Side-chain substitutions in a minibinder against a Pseudoalteromonas AIG2-like protein

A cysteine in a surface loop, its backbone open to hydrogen bonding, marked the site studied here on a gamma-glutamylcyclotransferase AIG2-like domain-containing protein from Pseudoalteromonas. An 83-residue minibinder met this site mainly with its third strand and first helix. All structures and outcomes were computed, and no binding was measured in the laboratory.

Target sequence: MADRDILNFAFGSNLTPARLLARLPAAQLLGTACLPGFTLGFRHLGQDGSAKCSIEPDDSAGACVHGVLYALTEQEVAQLDRIEGEGYQRQDVEVIRACGARITAHCYLTQHFHDDLLPFSWYLEHVLRGVQYHQFPASYQQLLAKQPCTLDLDYHRARRELSIHQ

Starting binder sequence: MRRRLRRKVEIELELGRDERGDPKVTVNAMPYDVDVDTDEEEYFGRALFEITPNPSPRVRRVKEHNLRFIRRFLEDPDEEEDR

Here is the predicted structure of the unmutated complex.
Amino acid sequence: MADRDILNFAFGSNLTPARLLARLPAAQLLGTACLPGFTLGFRHLGQDGSAKCSIEPDDSAGACVHGVLYALTEQEVAQLDRIEGEGYQRQDVEVIRACGARITAHCYLTQHFHDDLLPFSWYLEHVLRGVQYHQFPASYQQLLAKQPCTLDLDYHRARRELSIHQ
Amino acid sequence: MRRRLRRKVEIELELGRDERGDPKVTVNAMPYDVDVDTDEEEYFGRALFEITPNPSPRVRRVKEHNLRFIRRFLEDPDEEEDR
């Protein structure tokens, strides 16, 4: 028995619940939220050399990152830290739930940004399926659908990653 | 145990215009293998990029990157895979 009261705000591949739950089977999806004052990009260097999602402050009017909240135990946070890796730093952010409530959650922020990376298409698929599943705004979905991506020449990894969407 | 594979790329083109009104072609290239004996197909993802008359440096690099990878995929031997 462990208290499941630590919140994590997911904005990337973990938007697809099947992907997060494969790694943290007991995590609880609580619903959608937005993080105002930030914008989404693909400037995080992953361990495989490809781009992963990143978020950065953005003072433009209306800027926000759409995501979902998962409730986790301390053990699950430790597991998620290992999965996300040292390139991210876990920090507290204030998000706004669909009901309008403000709540503090953990968020993985990129420490070092890179400009010339492409996401693998299987990674982008996890993000796209997530934004579709949670019915994020159509303009947000359209922007992500147009994100340039590239082939993962590790064909076994690509097959394995894409199999969760079948 | 031996599988005979043929390597292919499916290409979808979407015609449109960029923010300046210039013509734009969005390219979605999807590599896959076909089992010669069963006709079963296996897709490995996609390369997504744009072709425009006046590309930004990033748009041009994305295109060149993806064309290189597509070329490498197609230049692998179009033969039987021995195991």

Each design added a substitution to the baseline, meaning the best binder up to that point, and was judged against it.

The first design, A47K, changed an alanine in the binder's third strand that only grazed target Cys149, Thr150 and Leu151. The binder with A47K was predicted to be weaker than the baseline, and the substitution was dropped. The complex could not be modelled reliably, but a long, charged side chain may have been hard to accommodate against this uncharged stretch of loop.

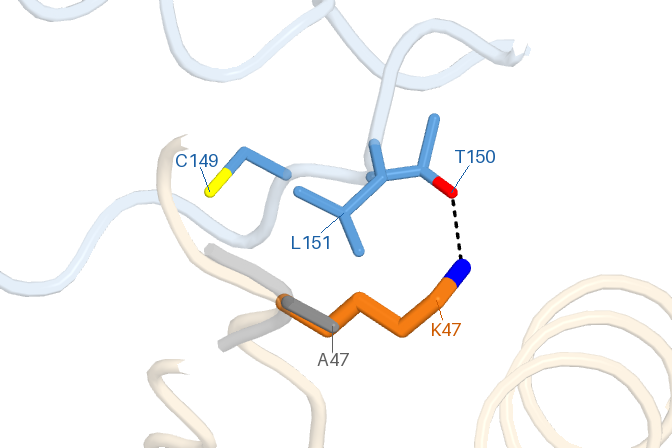
A47K beside target Cys149, Thr150 and Leu151, with the old side chain in gray, the new one in orange and target residues in blue. In every panel, a dashed line is a polar contact in that particular model; only those that persist from model to model count as bonds in the text.

A47L replaced the same lightly touching alanine with leucine. Where this substitution was made, predicted affinity was preserved. Leu47 rested against target Thr150 and Leu151, suggesting that there was room for a nonpolar side chain but little reward for it. The baseline kept its alanine.

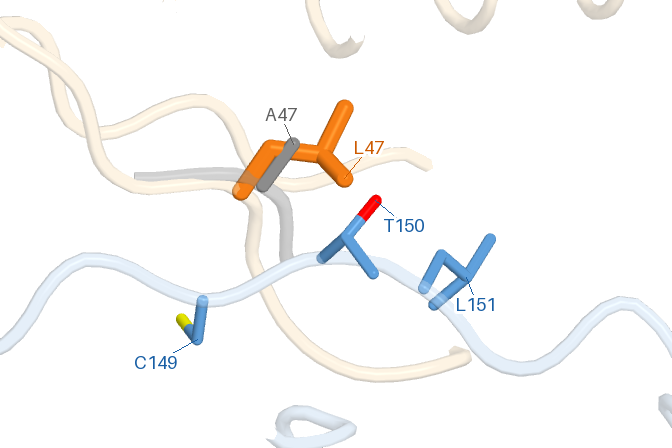
A47L with target Cys149, Thr150 and Leu151.

N66E altered an asparagine in the binder's first helix that hydrogen-bonded to the backbone of target Cys149 and to Thr150, against which it also lay. Compared with the baseline, N66E was predicted to reduce affinity, and it was set aside. No dependable structure emerged. The amide of asparagine can donate a hydrogen bond whereas charged glutamate can only accept, which may have mattered beside the target backbone.

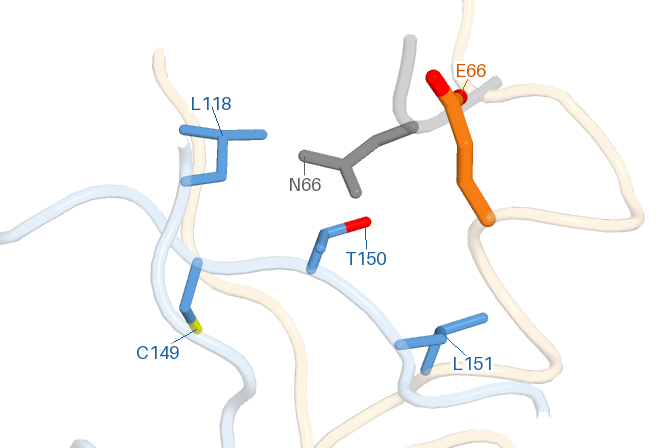
N66E, laid onto the earlier design's pose, with target Leu118, Cys149, Thr150 and Leu151.

Farther along that helix, F73D put aspartate in place of a phenylalanine that leaned on target Tyr155. Following F73D, predicted binding was reduced, so Phe73 stayed. The variant's placement on the target was uncertain, though a small acid would probably be a poor replacement for a ring lying against another ring.

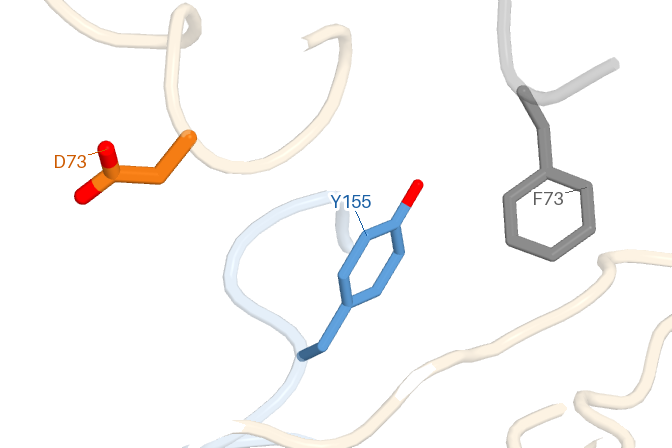
F73D, laid onto the earlier design's pose, with target Tyr155.

L48Y changed a third-strand leucine that touched target Lys146 and formed a backbone-to-backbone hydrogen bond with target Cys149. The binder with L48Y was a weaker candidate than the baseline in the predictions, and leucine was retained. There was no trustworthy model of the new contacts. The larger, stiffer tyrosine might have kept the two backbones from pairing.

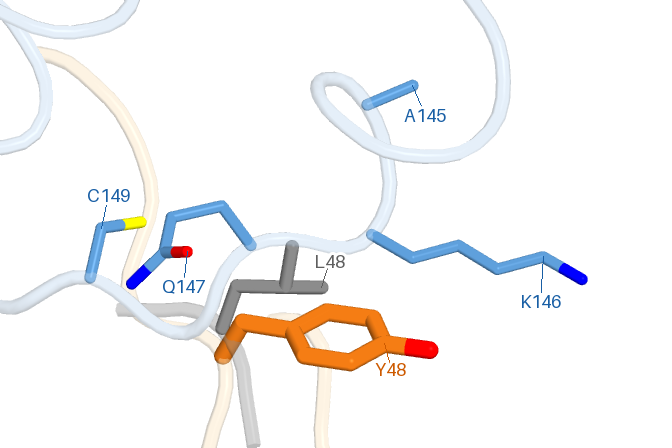
L48Y with target Ala145, Lys146, Gln147 and Cys149.

In the binder's second strand, P31F exchanged a proline in contact with target Leu151 for phenylalanine. With this substitution, predicted affinity climbed sharply, and the design became the baseline. Phe31 still met Leu151, and binder Phe44 now did too, while binder Tyr43 reached target Leu162. The salt bridge from binder Glu42 to target Arg159 was lost. The rings probably buried Leu151 more fully, and removing proline, which lacks a backbone amide hydrogen, may also have steadied the strand.

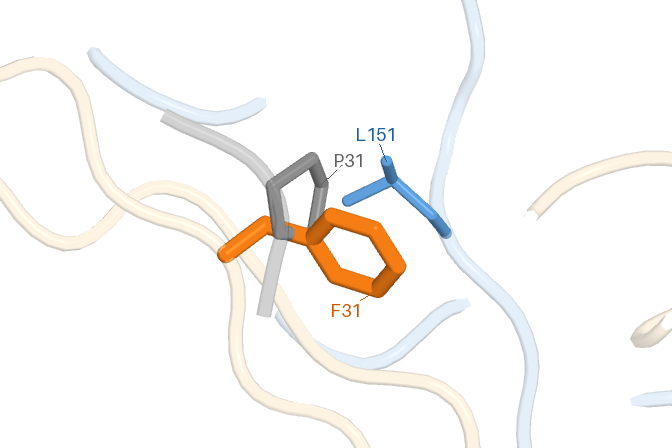
P31F with target Leu151.

On the baseline carrying Phe31, R58K changed a first-helix arginine that hydrogen-bonded to the backbones of target Asp115 and Leu117. R58K was predicted to preserve affinity and was not carried forward. Lys58 kept only the bond to Asp115, which suggested that the one to Leu117 contributed little.

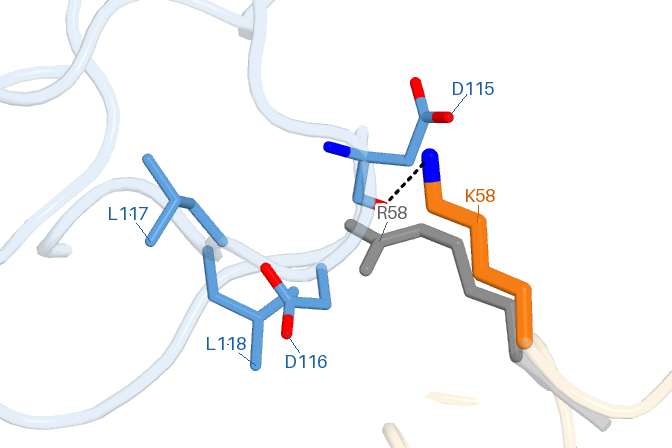
R58K with target Asp115, Asp116, Leu117 and Leu118.

R46N shortened a third-strand arginine that lay against target Ser121 and Cys149 and hydrogen-bonded to Ser121 through its own backbone. Following R46N, computed binding was greatly reduced, and the baseline stood. The variant could not be placed with confidence, leaving open whether arginine's shape, its charge or something else had been missed.

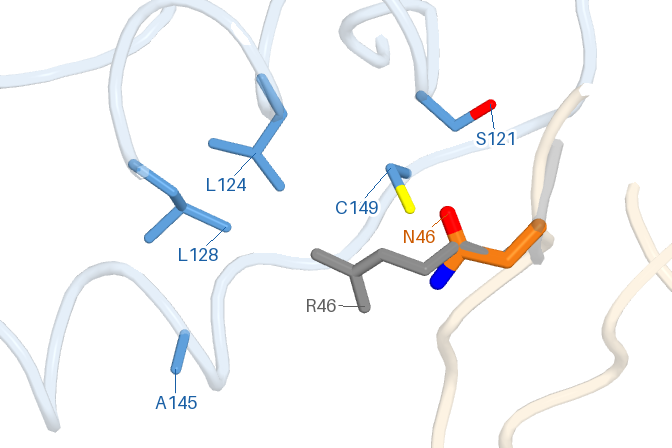
R46N with target Ser121, Leu124, Leu128, Ala145 and Cys149.

F44Y added a hydroxyl to a third-strand ring that sat against target Leu151 and Tyr155. The binder with F44Y was predicted to be weaker than the baseline and was not kept. Yet Tyr44 held both contacts, reached target Ala158 and Arg159, and hydrogen-bonded to the backbone of target Asp152. Binder Glu42 regained its salt bridge to Arg159, while binder Arg46 no longer rested on target Ser121. Burying the hydroxyl may have cost more than the new bond repaid, a reminder that added contacts need not improve a design.

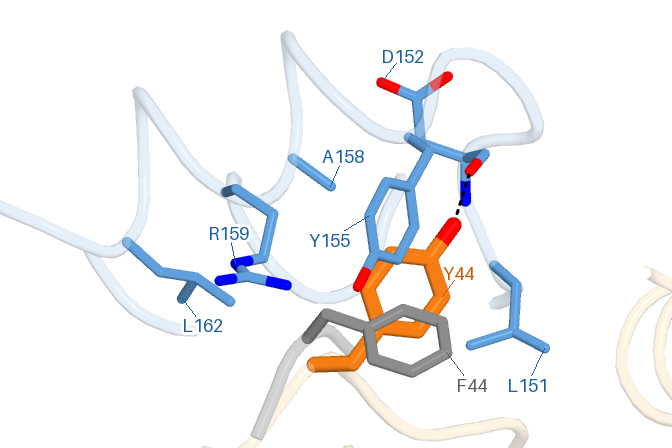
F44Y with target Leu151, Asp152, Tyr155, Ala158, Arg159 and Leu162.

N66F put an aromatic ring in place of the helix asparagine that hydrogen-bonded to target Cys149 and Thr150. Where N66F was made, predicted affinity slipped, and asparagine remained. Phe66 found no lasting contact, presumably because its side chain could form neither bond. Binder His65 lost its contact with target Leu118, Arg46 ceased to rest on target Ser121, and binder Arg7 came near the like charge of target Arg159. New contacts from binder Arg58 to target Leu118 and from binder Arg61 to the backbone of target Asp116 apparently did not compensate.

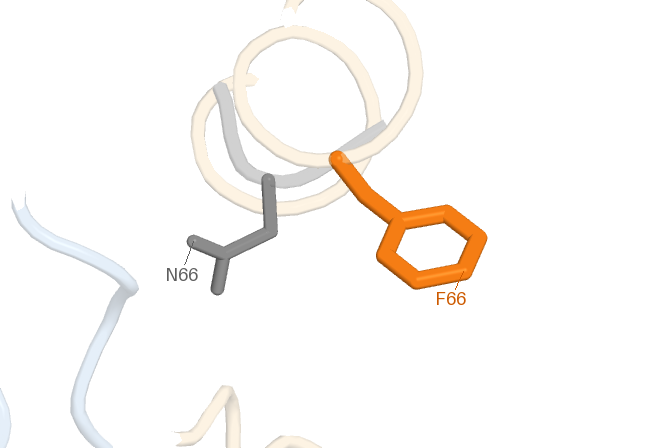
N66F, with the old binder laid onto the new pose and no target residue near enough to draw.

E42Y replaced a third-strand glutamate that lay alongside target Arg159. Compared with the baseline, E42Y was predicted to reduce affinity severely, and it was discarded. Tyr42 had no stable partner on the target, and the hydrogen bonds from binder Arg58 to target Leu117 and from binder His65 to target Thr150 disappeared. A negative charge near Arg159 may have been useful even though the baseline showed no salt bridge from Glu42.

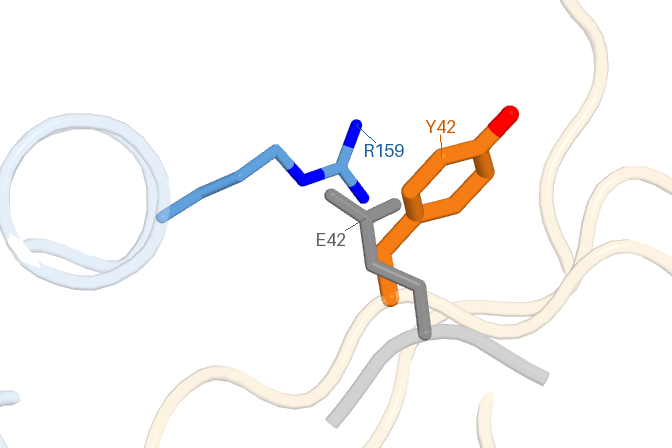
E42Y with target Arg159.

R46M substituted methionine, flexible and uncharged, for the binder arginine that touched target Ser121 and Cys149. Following R46M, modelled binding fell steeply, so arginine stayed. Met46 kept both contacts and the backbone hydrogen bond to Ser121, and it added a backbone pairing with target Leu151. These contacts did not explain the loss, which hinted at a role for arginine's charged tip.

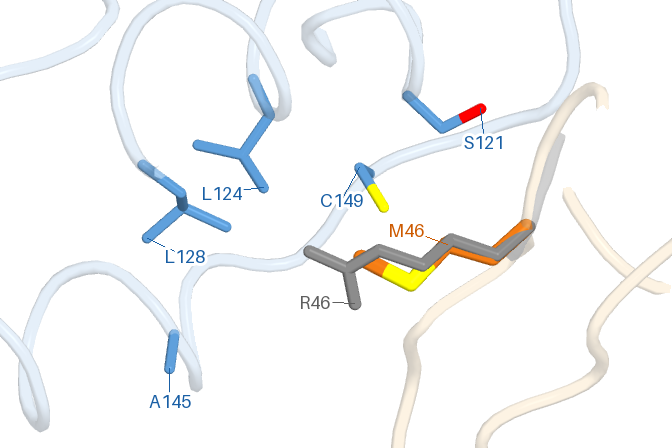
R46M with target Ser121, Leu124, Leu128, Ala145 and Cys149.

In the first helix, R61K changed an arginine that formed a salt bridge with target Asp116. The binder with R61K was predicted to be comparable to the baseline, which was left as it was. Lys61 made the same salt bridge, so either positive side chain seemed adequate here.

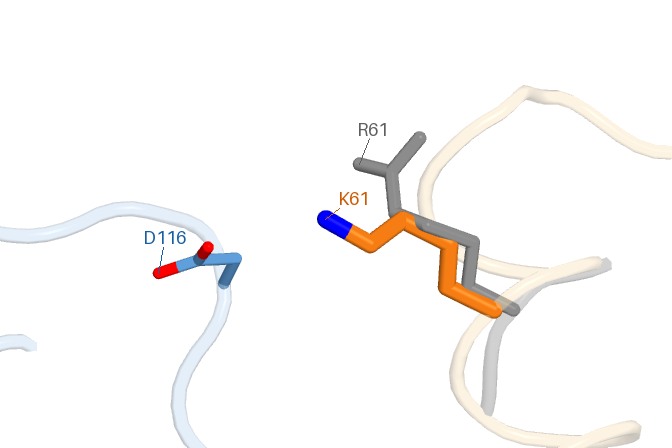
R61K with target Asp116.

R46W placed a bulky tryptophan where binder Arg46 had met target Ser121 and Cys149. With this substitution, predicted affinity dropped far below the baseline, and the design was set aside. Trp46 retained the old contacts and extended to target Leu124 and Leu128, while binder Ala47 settled against target Thr150. Again the contacts gave no explanation. Asparagine, methionine and tryptophan all lack arginine's positively charged guanidinium group, making its removal a plausible common cause.

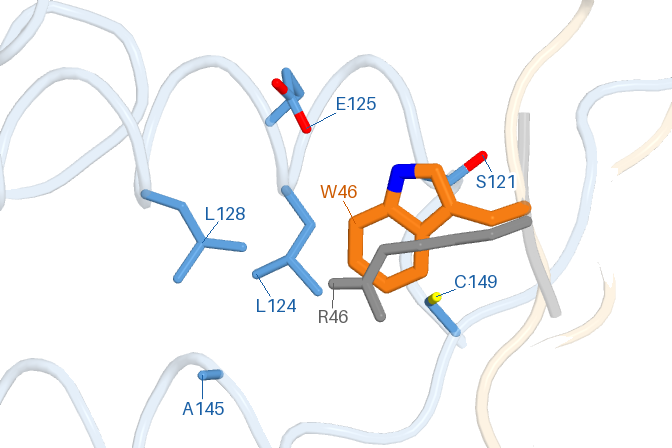
R46W with target Ser121, Leu124, Glu125, Leu128, Ala145 and Cys149.

N66E was then made on the baseline carrying Phe31, where the asparagine still hydrogen-bonded to target Thr150 and the backbone of Cys149. Against this baseline, it was predicted to reduce affinity greatly and was not adopted. Glu66 touched target Leu118 and Thr150 and bonded to Thr150, but not to Cys149. Binder His65 lost its Leu118 contact and its Thr150 hydrogen bond, and binder Arg58 lost its bond to target Leu117. Neither glutamate nor phenylalanine offered a side-chain donor for the Cys149 backbone, which probably accounted for the preference for asparagine.

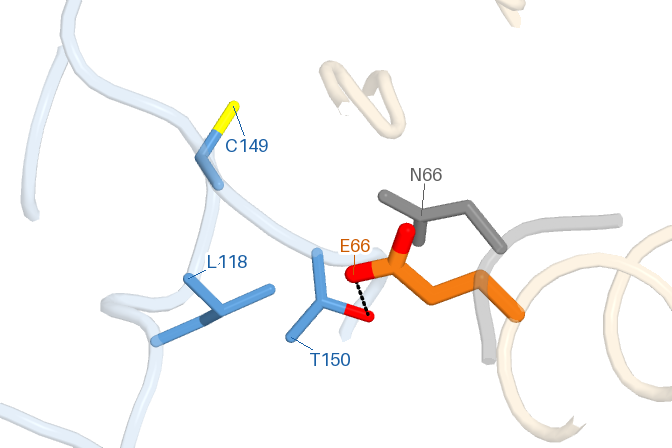
N66E with target Leu118, Cys149 and Thr150.

D22E lengthened an acidic residue in the binder's second strand that had no persistent contact with the target. Following D22E, predicted binding was essentially unaltered, and aspartate was kept. Glu22 did not engage the target either, and conserving the charge at such a position would be expected to change little.

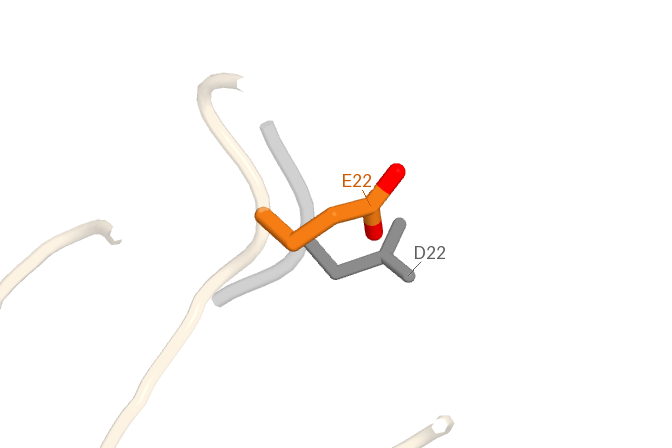
D22E, with no target residue near enough to draw.

F69M replaced a first-helix phenylalanine that lay against target Leu151 and Leu153. The binder with F69M was predicted to be stronger than the baseline and took its place. Met69 touched only Leu153, so the contacts alone did not account for the gain. A flexible nonpolar chain may simply have fitted this space with less strain than a rigid ring.

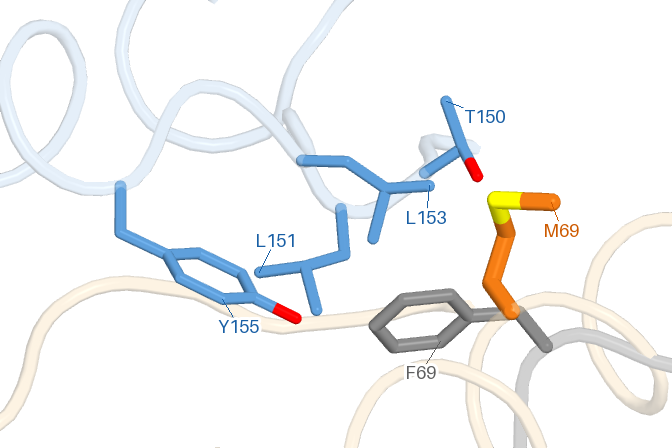
F69M with target Thr150, Leu151, Leu153 and Tyr155.

With Phe31 and Met69 in place, D33F changed a second-strand aspartate that formed a salt bridge with target Arg159. Where D33F was made, predicted affinity rose, and the substitution was kept. Phe33 lay against target Tyr155 and Arg159, while binder Arg72 lost touch with target Leu153. Covering the tyrosine and arginine with a ring was probably worth more than the salt bridge, since water competes well for charged groups.

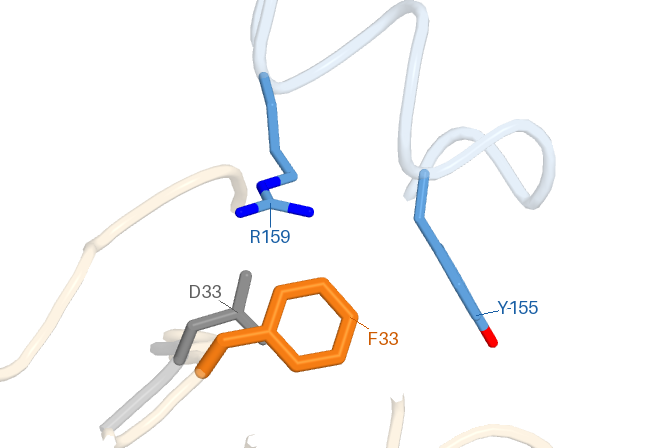
D33F with target Tyr155 and Arg159.

The best design overall combined P31F, F69M and D33F. It was predicted to bind far better than the starting binder, and its interface was modelled with confidence.

Final binder sequence: MRRRLRRKVEIELELGRDERGDPKVTVNAMFYFVDVDTDEEEYFGRALFEITPNPSPRVRRVKEHNLRMIRRFLEDPDEEEDR

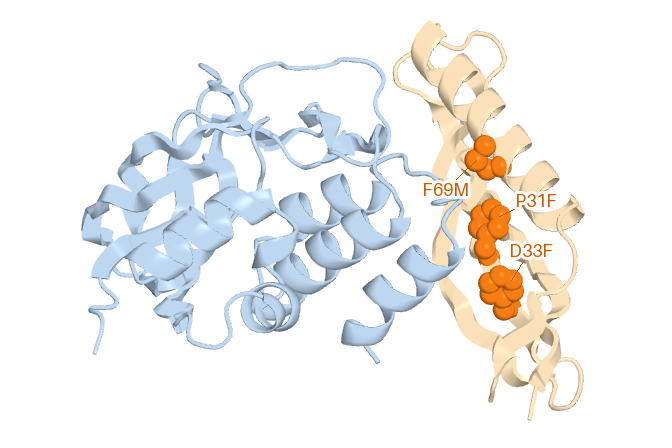
The whole final complex, with the target in pale blue, the binder in pale orange and the side chains that differ from the start as orange spheres.

The predictions favored a binder that hydrogen-bonded to the target loop at Cys149 and Thr150, using the backbone of Leu48 together with Asn66 and His65. Beside that polar anchor they favored nonpolar cover for target Leu151, Leu153 and Tyr155, supplied by phenylalanines at binder positions 31, 33, 44 and 73 and methionine at 69. They strongly preferred binder Arg46 against target Ser121, and binder Glu42 next to target Arg159, with which it formed a salt bridge in the final model. Near target Asp116, either arginine or lysine served at binder positions 58 and 61, and position 47 accepted alanine or leucine.

The binder substitutions to avoid, by these predictions, were those that removed Arg46, Asn66 or Glu42, put lysine at 47 or aspartate at 73, or introduced tyrosine at 44 or 48, even when the new side chain appeared to touch more of the target.